The target is a DUF4085 domain-containing protein from Ruminiclostridium cellobioparum. Its binding site combines a helical face, carrying aromatic and charged side chains, with neighbouring loops and strands that offer backbone hydrogen bonds.

Target sequence: MKYFTKKLWADIQNEKKYEETRDLWDNAVSEYHKQFEGLKSRLPVDVYEIYKQYSLHDSRIVSLEAVNYSPIKRSNKSKRSNKSICVTLKISIDDNILIFEYKNVTDINFKYSVENQKFEDINDNLGYIGYDELTEKNKNYLMHEFLLSTGNTIEIIFKNVKVFLG

The starting design is a helical minibinder of 76 residues: MSPYERRRARRFVRVARRLSRQVAALPPPRTPEGRWQYRWLVRVLADQLADPLRFVRYNSRMMLRRIRRVLRRLQQ

Computed backbone of the complex, before any changes:
């Protein structure tokens, strides 16, 4: 996370730090928005418009699936087309499921730990998405990062993405 | 602004206005910690009402939970 860091998120919620953090938080919002507008040419028009219309803030992850499509069945004389890992991320947002399909994935980083809860808390989930950041990794690849309310993180580096409502 | 964001903003404004009225009904706290919390409640709710769309897009459910927790403590 480059704009919405764990520290910034904690500080904006801290009553003693709120006044000094307000301007830093407003700057992070402005700079991320400016950076995201700069991605318009790197995304399919429909992906850009759907992502722009739906804030993922406070939504919940339903599933994260990675499938290795490397040739399982192939002949020595021919190449099969699917050589990359594909990732599908499903997010519950209000009454809808928003689906991200990442293709040509080079990196998947999912840092998950069970929250240290006492005997009475049986809700073992990923919490809510606090923030996500879609950024340029390099000329050919993009990066999508997620910071969850539990402190867990997801990072996906990819070349192509599709987004649609299920 | 999308219809989705507009609906969320309207709900958010109703909640923030209700919480602001509850804050306005509080007597001034007597402890240093209570004074920090009271000032924070006034400021954060005023900020939310001044620009509800920004807070709907980038404000966490945890912020509202924090506001409610602090308010409940000061009402005791």
């Amino acid at each position: 996370m480059k704009y919405f860091t764990k520290k910034l998120w904690a500080d904006i919620q801290n009553e003693k730090k709120y006044e000094e953090t307000r301007d830093l938080w407003d700057n992070a919002v402005s700079e991320y928005h400016k950076q995201f507008e700069g991605l318009k040419s790197r995304l399919p028009v429909d992906v850009y418009e759907i992502y722009k219309q739906y804030s993922l803030h406070d939504s919940r992850i339903v599933s994260l699936e990675a499938v290795n499509y490397s040739p399982i069945k192939r002949s020595n004389k021919s190449k099969r087309s699917n050589k990359s890992i594909c990732v599908t991320l499903k997010i519950s947002i209000d009454d809808n499921i928003l689906i991200f399909e990442y293709k040509n994935v080079t990196d998947i980083n999912f840092k998950y730990s069970v929250e240290n809860q006492k005997f009475e808390d049986i809700n073992d989930n990923l919490g809510y998405i606090g923030y996500d950041e879609l950024t340029e990794k390099n000329k050919n690849y993009l990066m999508h990062e997620f910071l969850l309310s539990t402190g867990n993180t997801i990072e996906i580096i990819f070349k192509n993405v599709k987004v649609f409502l299920g | 602004m999308s219809p989705y964001e507009r609906r969320r903003a309207r709900r958010f404004v109703r909640v923030a206005r209700r919480l602001s009225r509850q804050v306005a009904a509080l007597p001034p706290p007597r402890t240093p910690e209570g004074r920090w919390q009271y000032r924070w409640l006034v400021r954060v709710l005023a900020d939310q009402l001044a620009d509800p769309l920004r807070f709907v897009r980038y404000n966490s459910r945890m912020m509202l939970r924090r506001i409610r927790r602090v308010l409940r403590r000061l009402q005791q």

Every structure and outcome here comes from computation, and none from measurement. Each variant is compared with the parent sequence, the best design up to that point, and all changes are in the binder.

## Variant 1: F55→W

F55, in helix 3, only grazes target Y18. With tryptophan there, the binder's hold is predicted to tighten, and the change is carried forward. W55 lies against target Y18 and W25, and binder R57 gains a hydrogen bond to the target's K52 backbone. The larger ring probably fills space that phenylalanine leaves open.

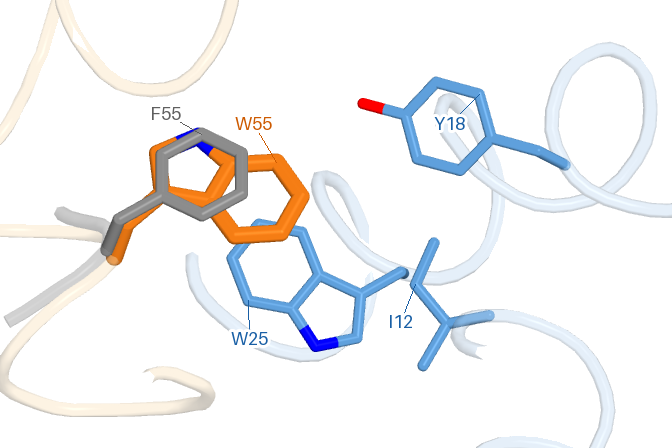
F55→W with target I12, Y18 and W25, showing the old side chain in gray, the new in orange and target residues in blue. The close-ups each come from a single predicted structure, whose polar contacts are dashed; some don't hold up in repeat predictions, and the text doesn't count them.

## Variant 2: E33→I/M63→I/R66→K

E33, in helix 2, has no stable partner; in helix 4, M63 rests on target I12 and Y18, and R66 pairs with target E15. Of the two designs, the parent is the better predicted binder. K66 keeps the salt bridge and I33 stays uninvolved, while I63 shifts to target Q13. That makes position 63 the likeliest cause, though it is not isolated.

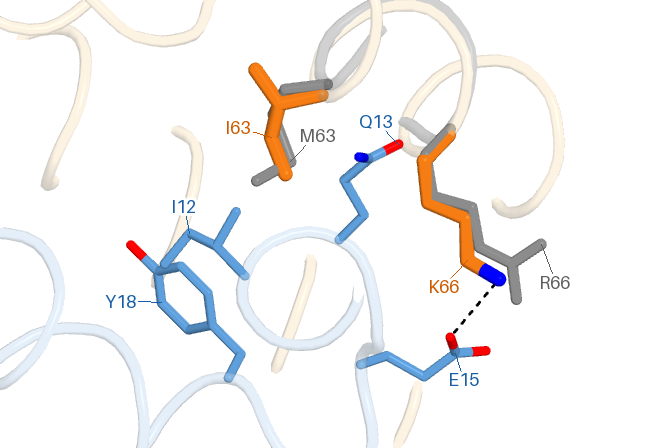
M63→I/R66→K with target I12, Q13, E15 and Y18.

## Variant 3: M62→K/R66→N

M62, in helix 4, contacts target W9 and Q13, while R66 bridges to target E15. Predicted affinity comes out about even with the parent, which is retained. K62 packs as methionine does, and binder N66, N59 and M63 gain hydrogen bonds to target Q13, perhaps offsetting the lost salt bridge.

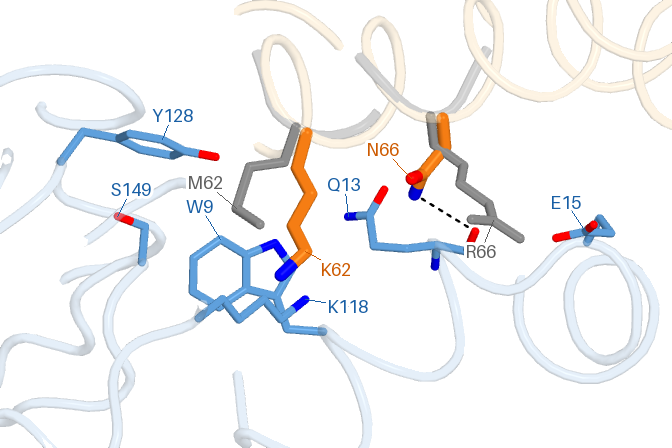
M62→K/R66→N with target W9, Q13 and E15.

## Variant 4: M63→L

Here M63, which sits against target I12 and Y18, changes alone. With leucine present, the modelled hold loosens sharply. Like isoleucine, it trades those partners for target Q13, suggesting that a branched hydrophobic side chain fits this spot poorly.

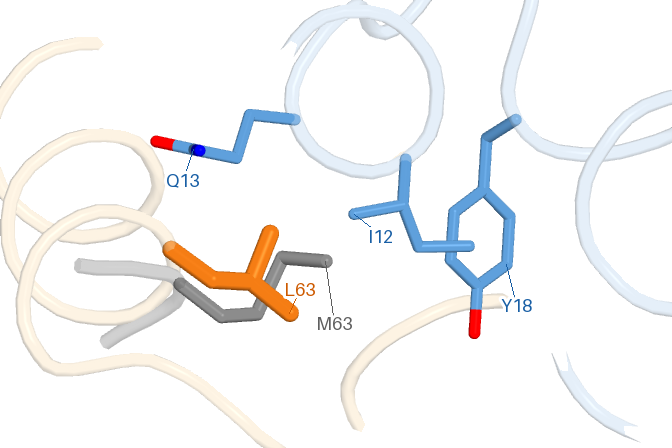
M63→L with target I12, Q13 and Y18.

## Variant 5: V44→M

V44, in helix 2, packs against target Y18. Between parent and variant, the better predicted binder is the parent, by far. M44 still touches Y18, so the contacts do not explain the loss.

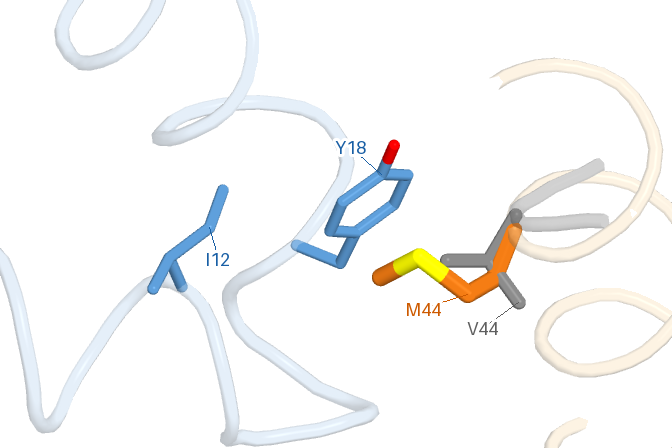
V44→M with target I12 and Y18.

## Variant 6: P32→R/R54→G/M63→Q

P32, in helix 2, makes no lasting contact. R54, in helix 3, lies across target W25 and V29 and pairs with D26, while M63 touches target I12 and Y18. Computed affinity comes out behind the parent's. Neither R32 nor G54 engages the target, and Q63 hydrogen-bonds to its I12 backbone. Binder W55 loses its aromatic packing, and R57 its bond to target K52. Glycine may unsettle helix 3, but the three effects cannot be separated.

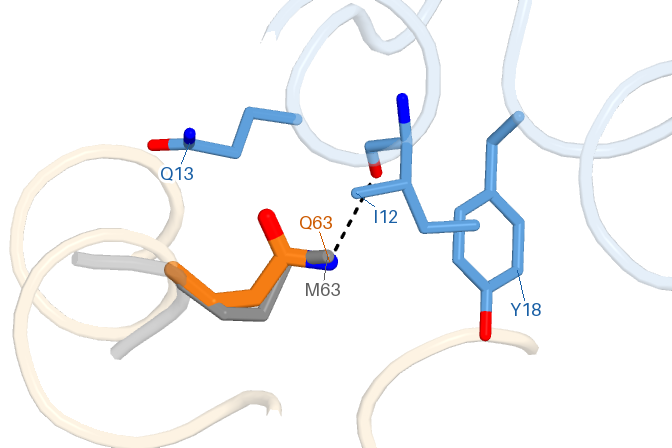
M63→Q with target I12, Q13 and Y18.

## Variant 7: D47→P/R61→F/R65→Y

D47, in helix 2, hydrogen-bonds to target Y18 and pairs with R22. In helix 4, R61 lies against target D58 and Y128, and R65 has no regular partner. With these changes, the hold is predicted to loosen greatly. No reliable binding arrangement emerges, so new contacts cannot be assigned. A proline within a helix is one plausible cause.

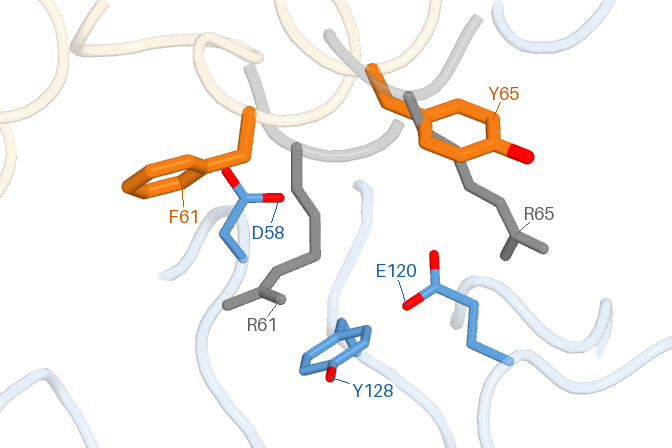
R61→F/R65→Y, laid onto the earlier design's pose, with target D58, E120 and Y128.

## Variant 8: D47→F/N59→L/R61→F

D47 and R61 have the same partners as before; N59, in the loop before helix 4, touches target W25 and makes a backbone hydrogen bond with H57. Of the two, the parent is expected to bind far better. Again the binder cannot be placed with confidence. Replacing three polar interface residues with hydrophobic ones may cost too much complementarity, though no single change can be blamed.

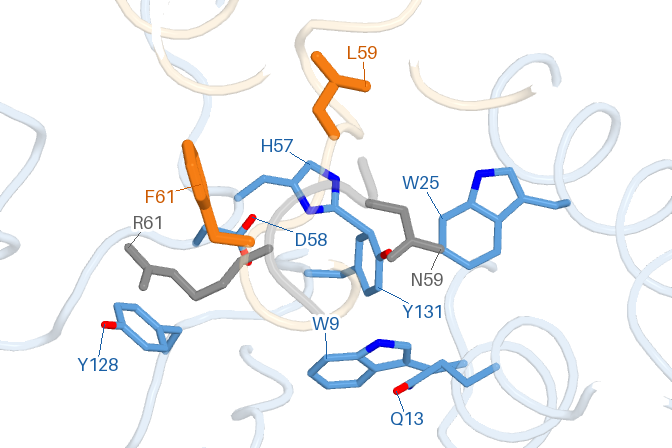
N59→L/R61→F with target W25, H57, D58 and Y128.

## Variant 9: R65→E

R65 has no persistent contact with the target. The variant's predicted affinity is about level with the parent's, and the parent stays. E65 merely brushes target Y128, so the position seems peripheral enough to tolerate a reversed charge.

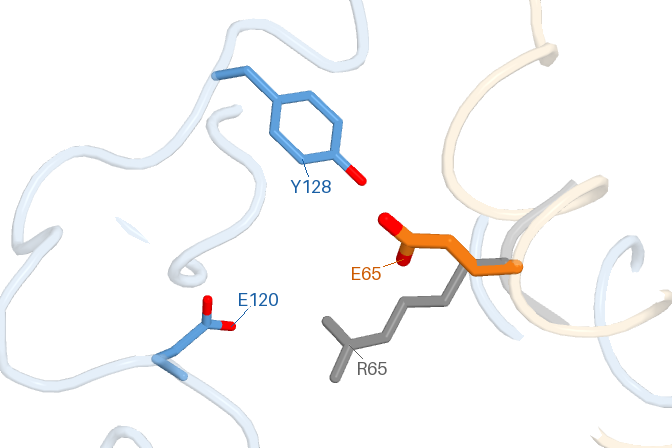
R65→E with target E120 and Y128.

## Variant 10: N59→K

The loop residue N59 touches target W25 and H57. With lysine there, the computed hold weakens greatly. K59 keeps both contacts, but binder W55 loses its packing against target Y18 and W25. The longer, charged side chain may disturb that neighbouring aromatic cluster.

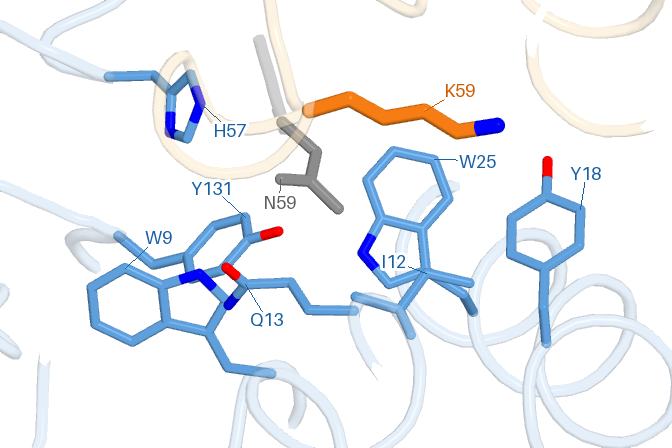
N59→K with target Y18, W25 and H57.

## Variant 11: W36→Q/R66→Q

W36, in helix 2, leans on target E15 and K16, and R66 forms a salt bridge with E15. The better predicted binder of the two is the variant, which becomes the parent. Q36 only skims the same partners, Q66 hydrogen-bonds to E15, and binder R54 comes off target W25. These lighter contacts do not explain the gain, and neither change can be credited alone.

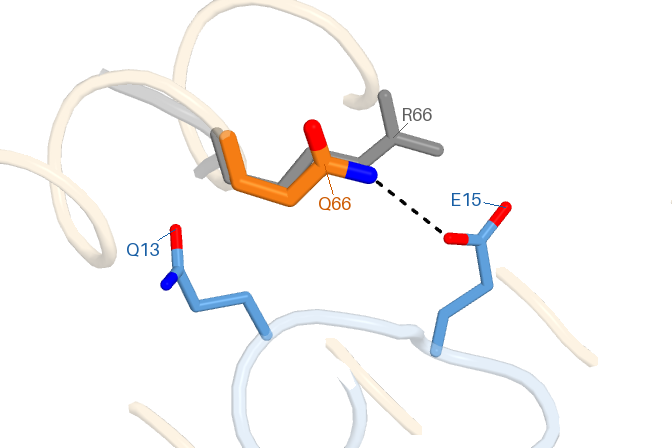
R66→Q with target Q13 and E15.

## Variant 12: R61→E

R61 packs against target D58 and Y128, close to the like charge of target R60. Modelled affinity falls far behind the parent's. E61 keeps the backbone hydrogen bond and packing with D58, but loses Y128 and sets one carboxylate beside another. Those costs probably outweigh any relief of repulsion from R60.

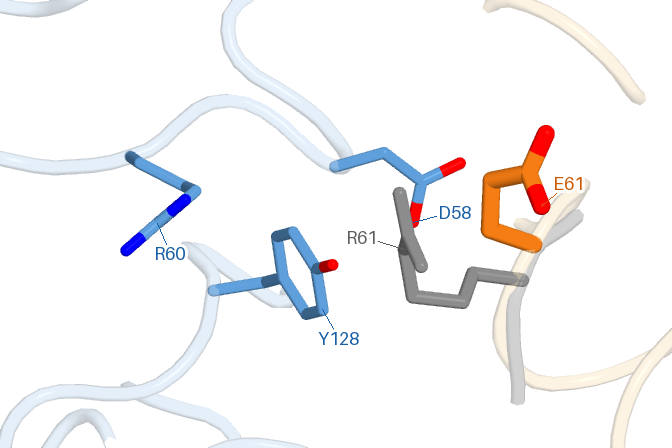
R61→E with target D58, R60 and Y128.

## Variant 13: M62→S

M62 now touches target W9, Q13 and Y128. With serine in place, the predicted hold is much the same, and the change is not kept. S62 hydrogen-bonds to W9 and Q13, which may compensate for the lost packing.

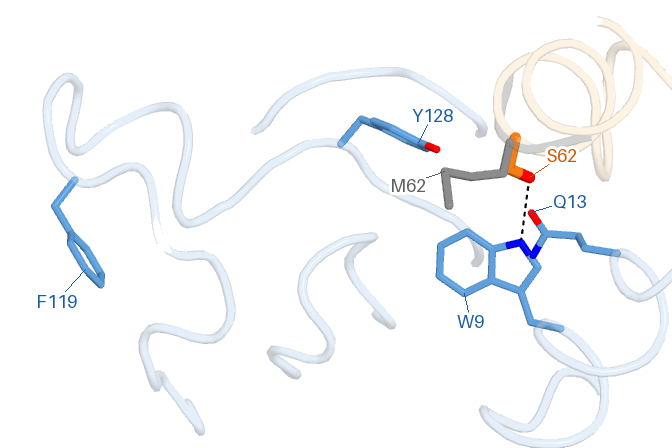
M62→S with target W9, Q13, F119 and Y128.

## Variant 14: E5→D/M62→R/M63→Q

E5, in helix 1, hydrogen-bonds to the target's S55 backbone. M62 contacts target W9, Q13 and Y128, and M63 contacts target I12, Q13 and Y18. Of the pair, the variant is predicted to bind better, and all three changes carry forward.

D5 only brushes target Q53 and S55. R62 still lies along W9 and Q13, adding a salt bridge to target E120 and a hydrogen bond to the S149 backbone. Q63 hydrogen-bonds to the I12 backbone and to Q13, which also gains a bond from binder N59. This polar network plausibly explains the gain, although no change is isolated.

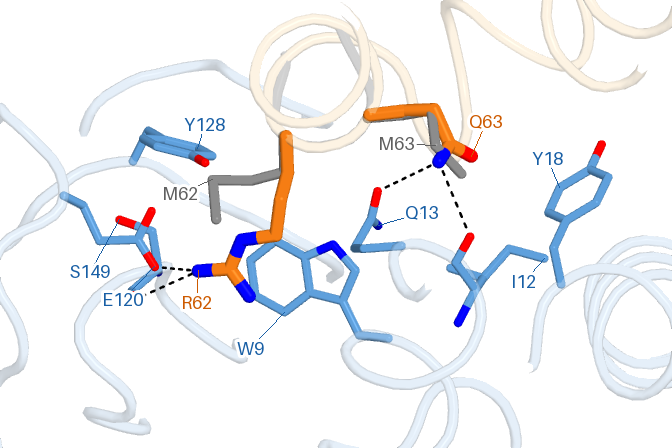
M62→R/M63→Q with target W9, I12, Q13, E120 and S149.

## Variant 15: Y38→R/R54→L

Y38, in helix 2, has no settled contact, while R54 bonds to target D26 and S30 and touches V29. Predicted affinity comes out about even, so the parent stands. R38 stays uninvolved, and L54 packs against target W25 and V29, perhaps making up for the polar bonds. Binder Q36 gains a bond to the target's E15 backbone, and binder R43 loses its packing with target E19.

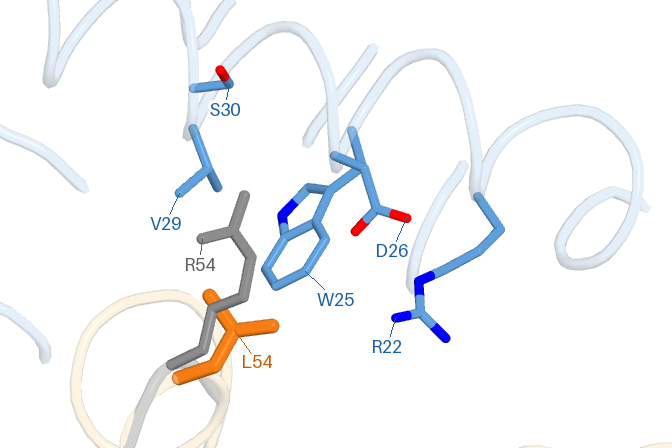
R54→L with target W25, D26, V29 and S30.

## Variant 16: R54→L

R54, the partner of target D26, V29 and S30, now changes alone. With leucine present, the hold is expected to stay about the same, and the parent is kept. L54 again rests on target W25 and V29, supporting the idea that hydrophobic packing can replace the polar contacts here.

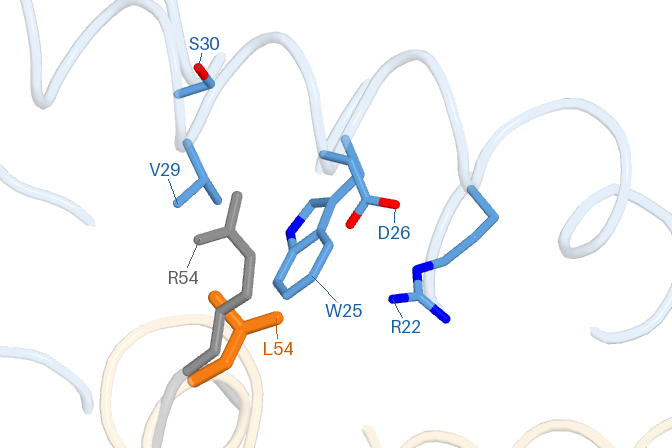
R54→L with target R22, W25, D26, V29 and S30.

## Variant 17: S60→K/R62→K

S60, in helix 4, hydrogen-bonds to target H57 and D58, and R62 reaches target W9, Q13, E120 and S149. Neither design is clearly the better predicted binder, so the parent remains. K60 keeps the backbone bond with H57, and K62 the packing with W9 and Q13. Their other bonds go, as does binder R8's salt bridge to D58, while binder Q36 gains a bond to the target's E15 backbone. The lost bonds appear dispensable in this combination.

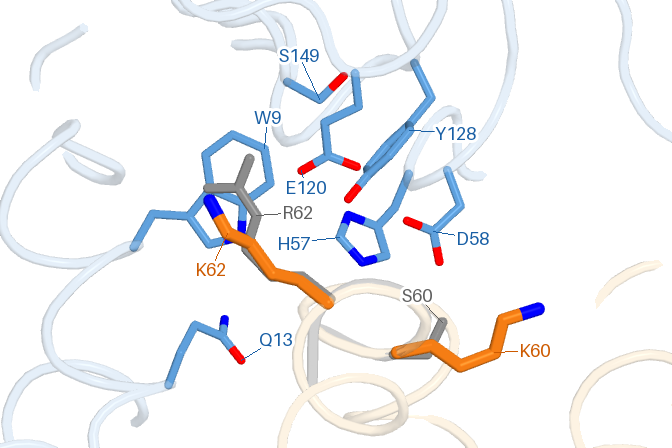
S60→K/R62→K with target W9, Q13, H57, D58 and E120.

## The resulting design

The best design overall is variant 14, which carries E5→D/W36→Q/F55→W/M62→R/M63→Q/R66→Q. It is predicted to bind far better than the start, with a confidently modelled interface.

Final sequence: MSPYDRRRARRFVRVARRLSRQVAALPPPRTPEGRQQYRWLVRVLADQLADPLRWVRYNSRRQLRQIRRVLRRLQQ

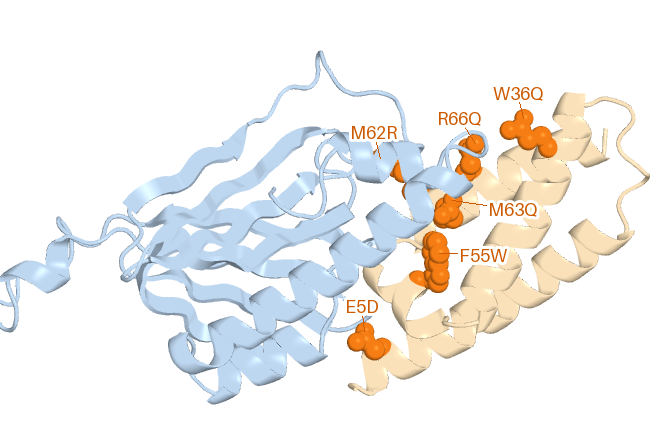
The final complex, with the target pale blue, the binder pale orange and side chains that differ from the start as orange spheres.

The predictions favor a binder that covers target Y18 and W25, with tryptophan at binder position 55, a compact valine at 44 and asparagine at 59. They also favor arginine at 61, against target D58 and Y128. Binder Y4, W40, D47 and Y58 make further contacts, but none is tested alone.

Around target I12 and Q13, the best model uses long polar side chains, arginine at binder position 62 and glutamine at 63, with glutamines at 36 and 66 near target E15; these are favored as combinations. Binder position 62 also tolerates lysine or serine, 54 accepts arginine or leucine, and 65 takes either charge.

The clearest things to avoid are methionine at 44, lysine at 59, glutamate at 61 and leucine at 63. Isoleucine at 63, glycine at 54, proline at 47 and hydrophobic replacements at 47, 59 and 61 are also suspect, though their predicted losses come only alongside other changes.